Researcher: A lone cysteine, set between a histidine and an arginine, marks this site on the peptidase S24/S26A/S26B/S26C domain-containing protein from Hydrocarboniphaga effusa.

The target is: MDDVGISAIDIDRQLVRFPSRTFVAQIEGESMIEAGLLDKDFVVAERESHCRHGDIVVALVDGSVTVKYLRDENGEVFLRPANKAHTDIRPKRELQILGLVVGSFRKMV

The starting binder, a nanobody, is: DVQLVESGGGLVQPGGSLRLSCAASESLYSINVVAWYRQGPGEQRELVAVIASDGSTSYADSVKGRFTISRDNAKNMVYLLMSNLRPEDTAVYYCNRGNINPWGQGTQVTVSS

Backbone model:
Amino acid sequence: MDDVGISAIDIDRQLVRFPSRTFVAQIEGESMIEAGLLDKDFVVAERESHCRHGDIVVALVDGSVTVKYLRDENGEVFLRPANKAHTDIRPKRELQILGLVVGSFRKMV
Amino acid sequence: DVQLVESGGGLVQPGGSLRLSCAASESLYSINVVAWYRQGPGEQRELVAVIASDGSTSYADSVKGRFTISRDNAKNMVYLLMSNLRPEDTAVYYCNRGNINPWGQGTQVTVSS
């Protein structure tokens, strides 16, 4: 029998720290490819986690939900793609961070 | 670092009014969104009201018609005017730039007879 302290195979515990405030979203498009997040990948996100400059977040921006780097510079909060071919998103009316991205997964089959 | 400091909370009777203040440590001209949140005992923090740099506002259904958010960019202040207060409005109130660190200590509003 394995030692009581060995449970490294539990995928849910590796990705889901707080089931009641964790959700999954699917990536659409190529804006985060330089962060290793490809089209149709899934991200695991936590509501109510403290988000800081440099984190990857799920955010509601001007009516759209997106996954981007959070930037906080000189009092301005904006979202940055991980793709040099894309431009920063600077909210005009609405910004709400919905969750901190803590992991991702990709279905191969 | 941008600091948002909440004040103006207190004890008020049902039906009363209270104005909360949110003082920004940086110019509000560079802060595109400010929102008020509240957290009651044992509850999750919930969005109450939002004001954008263009002056547009939105409100949670539970406070529409009773609360008014406003901003005074020249004074670096955002306000939440709360009218017709109810016991369920009892909470610690926070202002924030869209659920982003850092959070202030908040200001307690207690509505009771």
């Amino acid at each position: 029998m394995d030692d009581v302290g060995i449970s490294a195979i539990d995928i849910d515990r590796q990705l889901v720290r707080f089931p009641s405030r964790t959700f999954v979203a699917q990536i659409e498009g190529e804006s985060m490819i330089e962060a290793g997040l490809l089209d149709k990948d899934f991200v695991v996100a936590e509501r109510e986690s403290h988000c800081r400059h440099g984190d990857i977040v799920v955010a509601l921006v001007d009516g759209s939900v997106t996954v981007k780097y959070l930037r906080d510079e000189n009092g301005e909060v904006f979202l940055r793609p991980a793709n040099k071919a894309h431009t920063d998103i600077r909210p005009k009316r609405e910004l709400q961070i919905l969750g901190l991205v803590v992991g991702s997964f990709r279905k191969m089959v | 670092d941008v600091q948002l400091v909440e004040s103006g909370g207190g004890l008020v009777q049902p039906g009363g009014s209270l104005r909360l203040s949110c003082a920004a440590s940086e110019s509000l001209y560079s802060i595109n969104v400010v929102a008020w949140y509240r957290q009651g005992p044992g509850e999750q923090r919930e969005l109450v009201a939002v004001i954008a740099s263009d002056g547009s506002t939105s409100y949670a259904d539970s406070v529409k018609g009773r609360f008014t958010i406003s901003r005074d960019n020249a004074k670096n202040m955002v306000y939440l005017l709360m009218s017709n207060l109810r016991p369920e409005d009892t909470a610690v109130y926070y202002c924030n730039r869209g659920n982003i660190n850092p959070w202030g200590q908040g200001t307690q509003v207690t509505v009771s007879s």

Modeller: All structures and binding changes here are computational predictions, not observations. Numbering runs sequentially along each chain, with no antibody scheme. Each design makes substitutions in the template, the best binder so far.

Researcher: S56 in the binder's CDR2 loop only grazes target R93. Does S56N leave binding intact?

Modeller: Yes, predicted binding is essentially untouched, and the template stays. The design's placement is uncertain, but such a marginal contact may offer little to gain or lose.

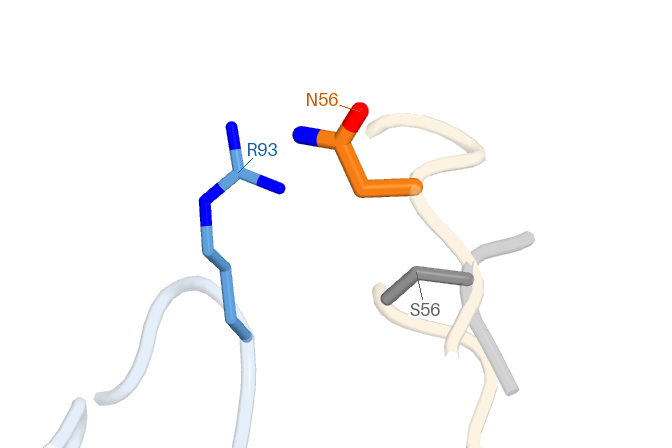
S56N near target R93, with the old side chain gray, the new one orange and the target blue. These views use one predicted model apiece and draw its polar contacts as dashes; some don't hold up in repeat predictions, and the text doesn't count them.

Researcher: Also in CDR2, A52 rests against target R93, and D54 brushes target K92 and R93. Is A52I+D54G likely to make the binder stickier?

Modeller: No, it is predicted to be less sticky, with no reliable placement. Added bulk or lost negative charge beside these basic residues could be responsible.

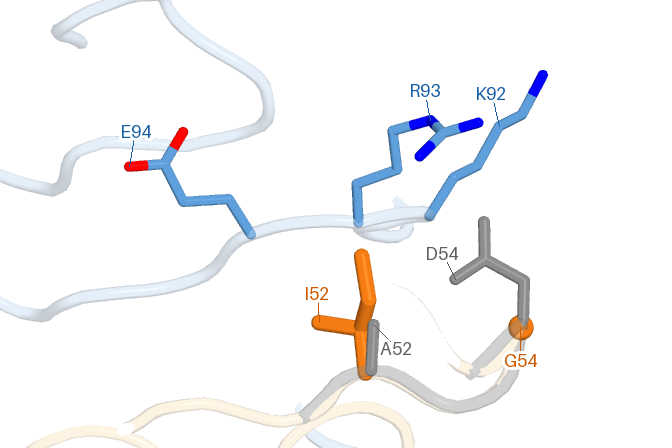
A52I+D54G overlaid on the template's pose, with target K92, R93 and E94.

Researcher: A52 meets target R93, while G98 in CDR3 hydrogen-bonds backbone to backbone with target I97. Is binding impaired by A52G+G98L?

Modeller: Yes, predicted binding is impaired, and the new contacts are uncertain. Glycine may give up useful packing, or leucine may crowd the backbone pairing.

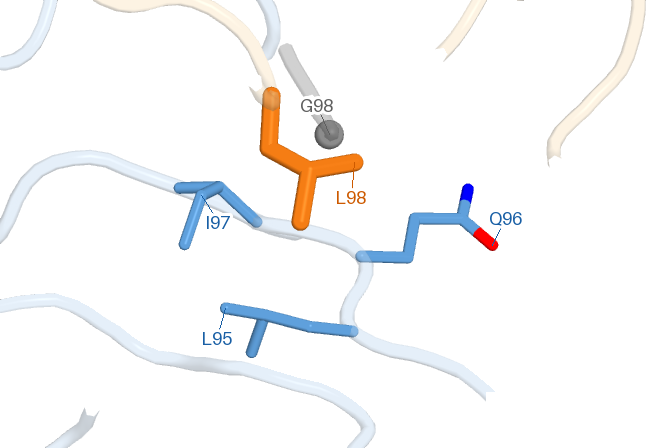
G98L with target L95, Q96 and I97.

Researcher: R97 in CDR3 forms a salt bridge with target D72, hydrogen-bonds to the target's G75 backbone and lies against its V77. Any binding penalty from R97Y?

Modeller: Yes, a predicted penalty. No dependable arrangement emerges, but tyrosine lacks the positive charge that probably suits target D72.

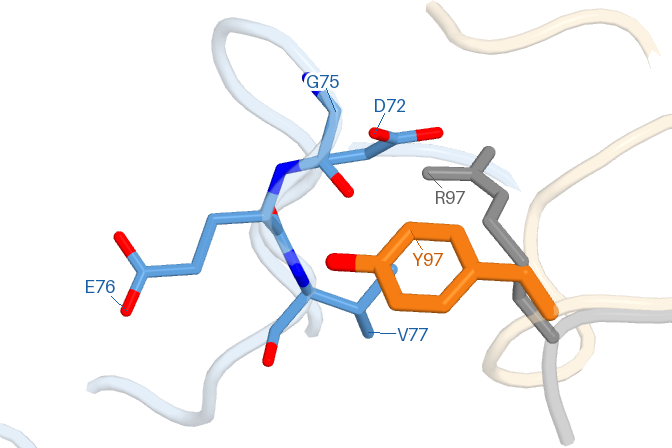
R97Y overlaid on the template's pose, with target D72, G75, E76 and V77.

Researcher: G98 pairs with target I97 through its backbone. Is it true that G98D would leave binding unaffected?

Modeller: No, computed binding drops. The geometry is unresolved, though a side chain here may obstruct close approach to the target's strand.

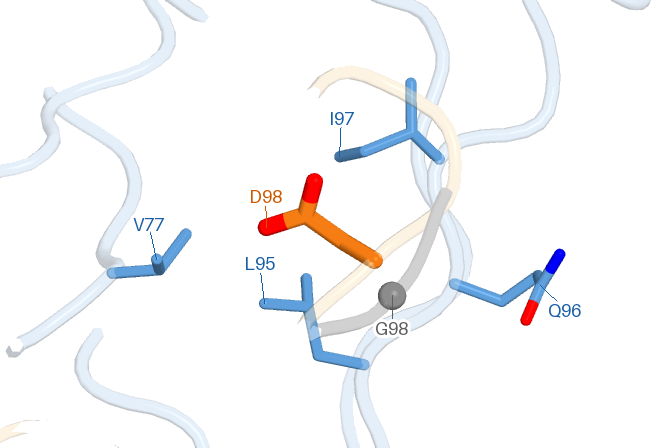
G98D overlaid on the template's pose, with target V77, L95, Q96 and I97.

Researcher: In CDR1, N32 hydrogen-bonds to the backbones of target V77 and P91, and V33 touches target E94 and L95. Is N32R+V33I better, worse or equivalent?

Modeller: A better binder in the prediction, and both substitutions enter the template. R32 lies against target E76, and I33 against target P91, R93 and E94. Arginine may suit its acidic neighbour while isoleucine covers more of the loop, but their shares cannot be separated.

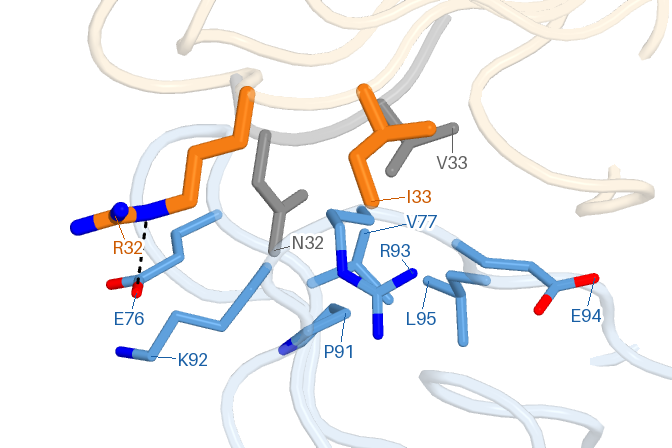
N32R+V33I with target E76, V77 and P91 through L95.

Researcher: D54 makes only glancing contact with target R93. Does D54N leave binding intact?

Modeller: No, it severely impairs predicted binding, leaving no trustworthy placement. Asparagine is similar in size but neutral, so attraction to the target's basic loop may matter more than the contact suggests.

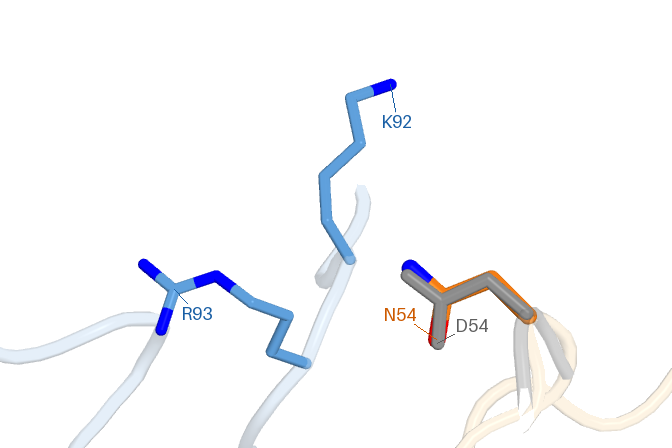
D54N overlaid on the template's pose, with target K92 and R93.

Researcher: D54 skims target R93, and I100 in CDR3 nestles against target V77 and I97. Is D54T+I100L likely to make the binder stickier?

Modeller: No, it is expected to be far less sticky, and its contacts are unclear. Losing the charge could suffice, so leucine's different branching cannot be judged separately.

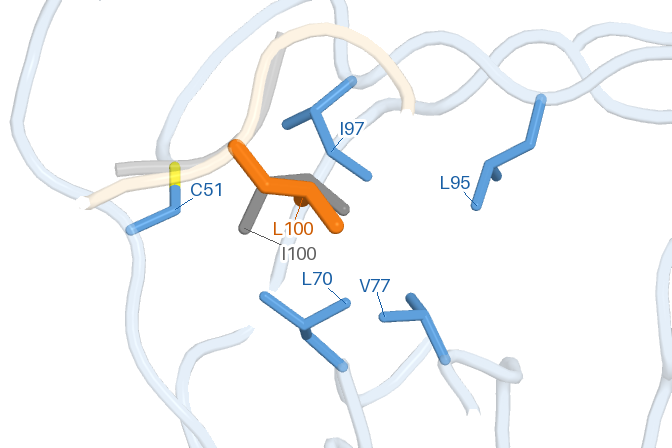
I100L overlaid on the template's pose, with target C51, L70, V77, L95 and I97.

Researcher: I33 sits against target P91, R93 and E94, and S56 just reaches that same arginine. Is binding impaired by I33Y+S56W?

Modeller: Yes, modelled binding is impaired. Y33 leaves target P91 but hydrogen-bonds to the target's Q96 and L95 backbone. W56 covers target R93 and E94, and binder D54 gains a salt bridge to that arginine. These richer contacts don't explain the decline.

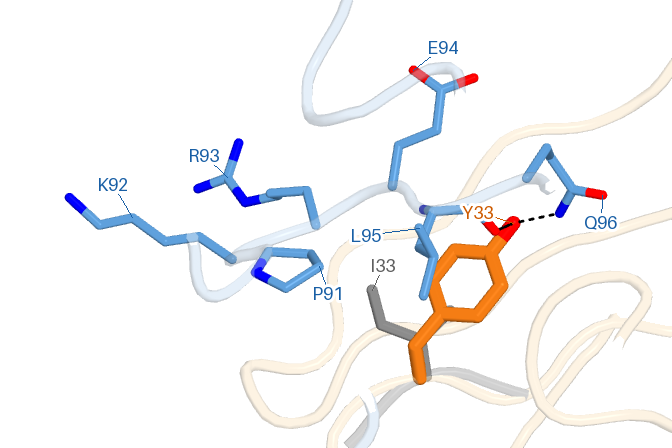
I33Y with target P91 through Q96.

Researcher: I31 in CDR1 lightly touches target G75, as S56 does target R93. Any binding penalty from I31F+S56D?

Modeller: Yes, a computed penalty. F31 finds no lasting contact, and D56 still only grazes target R93. Binder R32 now lies against target R90, where repulsion between like charges may contribute.

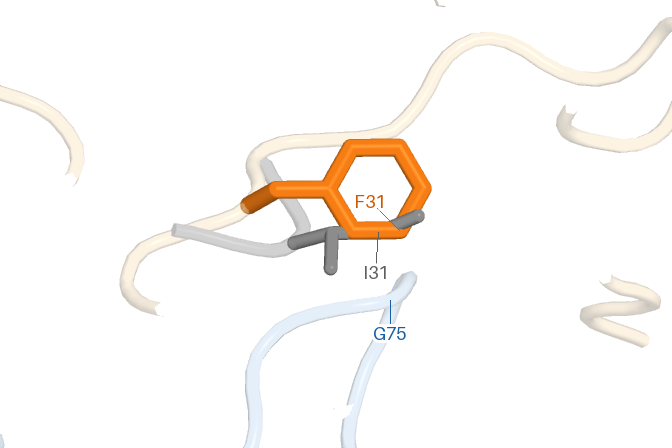
I31F with target G75.

Researcher: N101 in CDR3 leans on target H50, hydrogen-bonding to its side chain and backbone. Would N101E leave binding unaffected?

Modeller: No, predicted binding rises, and N101E joins the template. E101 hydrogen-bonds to target H50, contacts the target's H50, C51 and R52, and pairs backbones with the cysteine. Binder V2 also gains contact with target G75. A negative charge probably suits the neighbouring arginine.

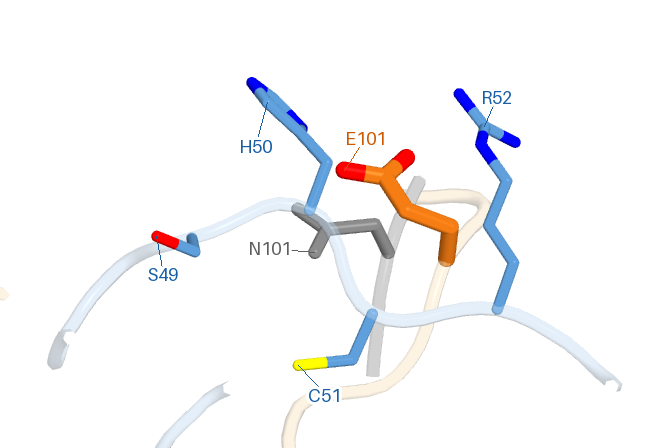
N101E with target S49, H50, C51 and R52.

Researcher: G98 still pairs with the backbone of target I97. Evaluate G98Q: better binder, worse binder or equivalent?

Modeller: A far worse binder by prediction, without a credible placement. Together with the aspartate and leucine designs, this suggests a need for glycine's small size or backbone freedom.

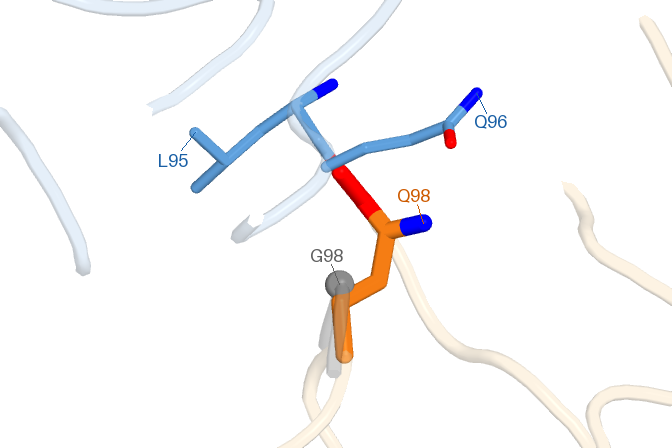
G98Q with target L95 and Q96.

Researcher: N99 in CDR3 hydrogen-bonds to the backbone of target I97. Does N99D leave binding intact?

Modeller: No, it greatly impairs computed binding. The new contacts are uncertain, but a carboxylate may be costly to bury near backbone carbonyls.

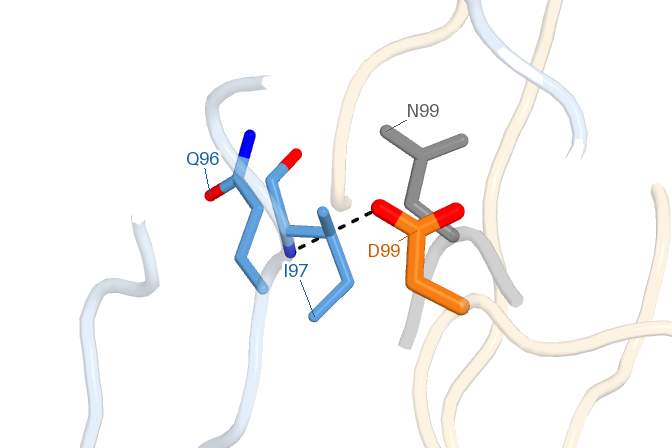
N99D with target Q96 and I97.

Researcher: E101 engages target H50, C51 and R52. Is E101Q likely to make the binder stickier?

Modeller: No, it is predicted to be less sticky. Q101 keeps only its packing against target H50, and binder I100 loses target L70. Both neutral amides trail glutamate here, which points to charge.

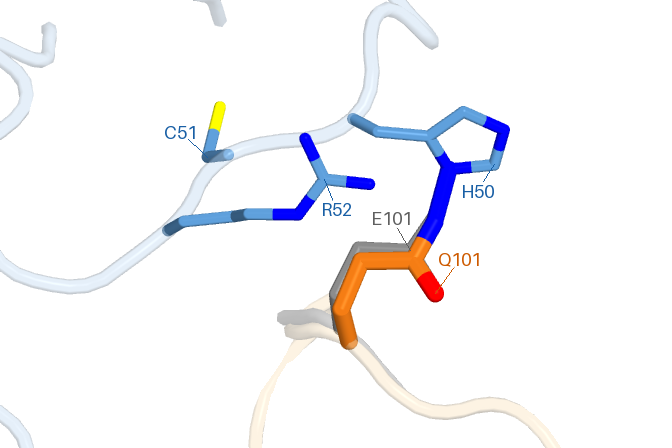
E101Q with target H50, C51 and R52.

Researcher: In this template, I31 rests on target G75. Is binding impaired by I31G?

Modeller: Yes, it is impaired in the model. G31 has no stable contact, and binder R97 loses its hydrogen bond to target G75. New contacts from binder I33 and S53 to target K92, and binder Q44 to target E48, don't compensate. I31 may help position R97.

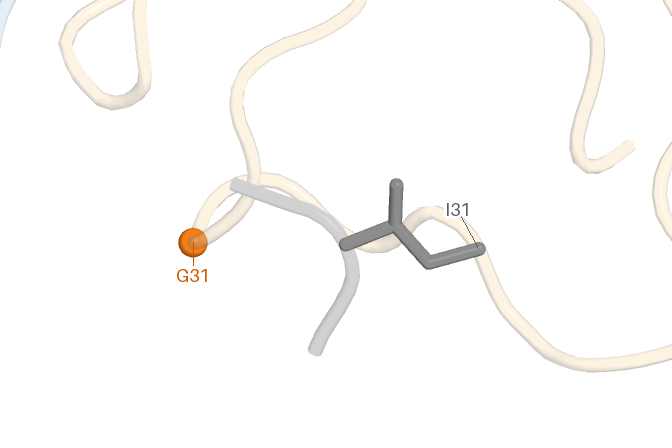
I31G, with the old binder overlaid on the new pose and no target residue close enough to draw.

Researcher: A52 touches target R93, and I100 fits against target L70, V77 and I97. Any binding penalty from A52I+I100V?

Modeller: Yes, a large predicted penalty, with no convincing arrangement. Isoleucine may crowd the arginine, or valine may underfill the hydrophobic patch; neither substitution is isolated.

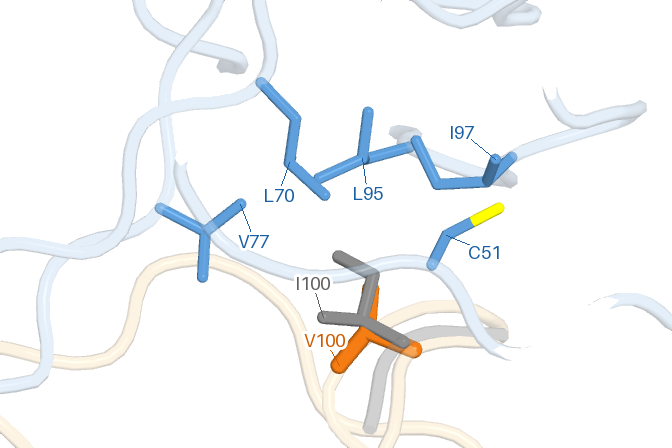
I100V overlaid on the template's pose, with target C51, L70, V77, L95 and I97.

Researcher: N99 has that hydrogen bond to the target's I97 backbone. Is it true that N99G would leave binding unaffected?

Modeller: No, computed binding rises, and N99G enters the template. G99 only skims target C51 and I97. Framework Q44 now touches target E48, and binder R45 makes a backbone hydrogen bond to it. I100 trades target I97 for D72, and binder V2 leaves target G75. Glycine may let the binder settle differently. Since the asparagine's bond is dispensable, N99D probably suffers from its charge.

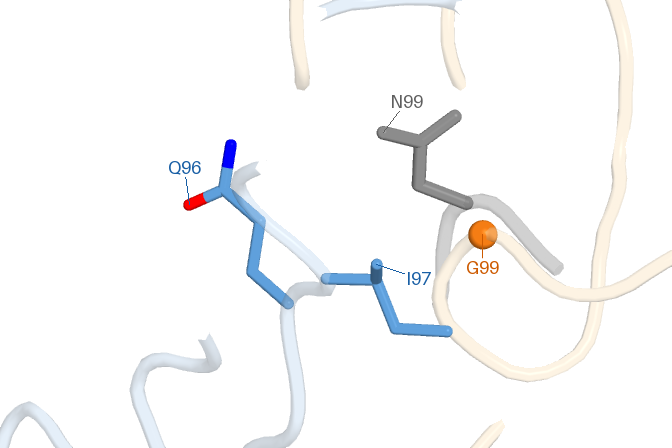
N99G with target Q96 and I97.

Researcher: D54 now just brushes target K92. On this template, is D54N better, worse or equivalent?

Modeller: Again far worse in the prediction, with no secure placement. So faint a contact doesn't explain that, but the repeated result suggests longer-range electrostatic attraction.

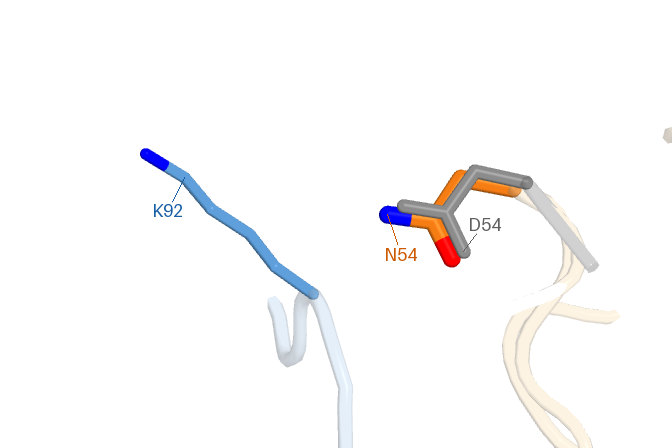
D54N overlaid on the template's pose, with target K92.

Researcher: R32 lies against target E76 and now forms a salt bridge with it. Does R32Y leave binding intact?

Modeller: No, predicted binding falls sharply. Y32 still touches target E76, but the salt bridge is gone, and binder I33 loses target P91. Packing apparently cannot replace the charge pair.

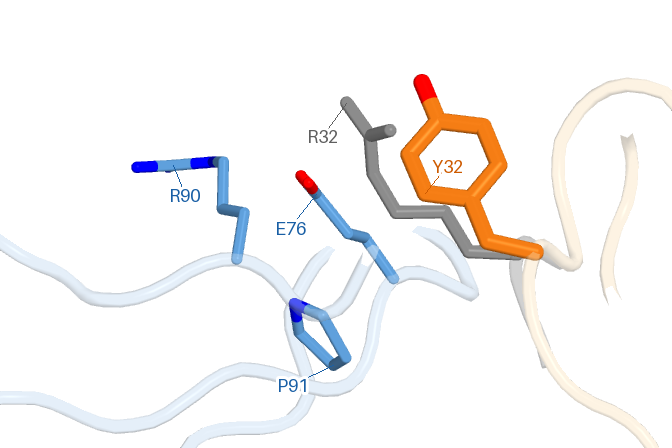
R32Y with target E76, R90 and P91.

Researcher: Which design is best overall?

Modeller: N32R+V33I+N99G+N101E, which is predicted to bind far better than the start and has a confidently modelled interface.

Its sequence is: DVQLVESGGGLVQPGGSLRLSCAASESLYSIRIVAWYRQGPGEQRELVAVIASDGSTSYADSVKGRFTISRDNAKNMVYLLMSNLRPEDTAVYYCNRGGIEPWGQGTQVTVSS

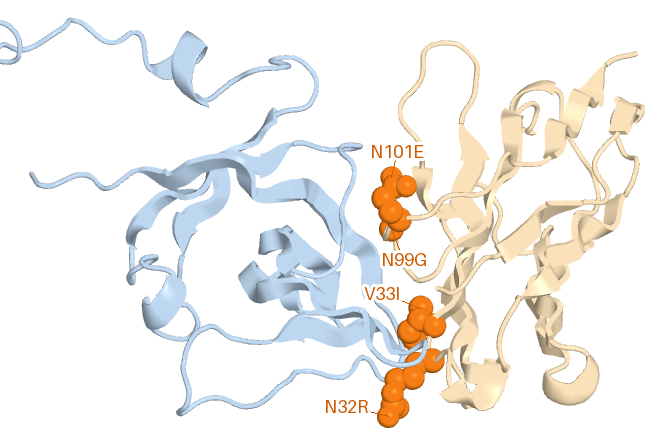
The whole final complex, with the target pale blue, the binder pale orange and side chains that differ from the start as orange spheres.

Researcher: What does this target want from a binder?

Modeller: The predictions favor matched charges around a compact CDR3. They favor binder R32 facing target E76, binder R97 facing target D72, binder E101 beside target H50, C51 and R52, and binder D54 near target K92 and R93. Within CDR3, they prefer glycine at 98 for backbone pairing with target I97, and glycine at 99.

The best design also has I100 on target L70 and V77, I33 along target P91 to L95, and a small A52 against target R93, though these positions change only in paired substitutions. The predictions argue against neutralizing those four charges, adding a side chain at binder position 98, placing aspartate at 99 or trimming I31 to glycine. Every design that introduces an aromatic residue is also predicted to bind worse, even when it gains contacts.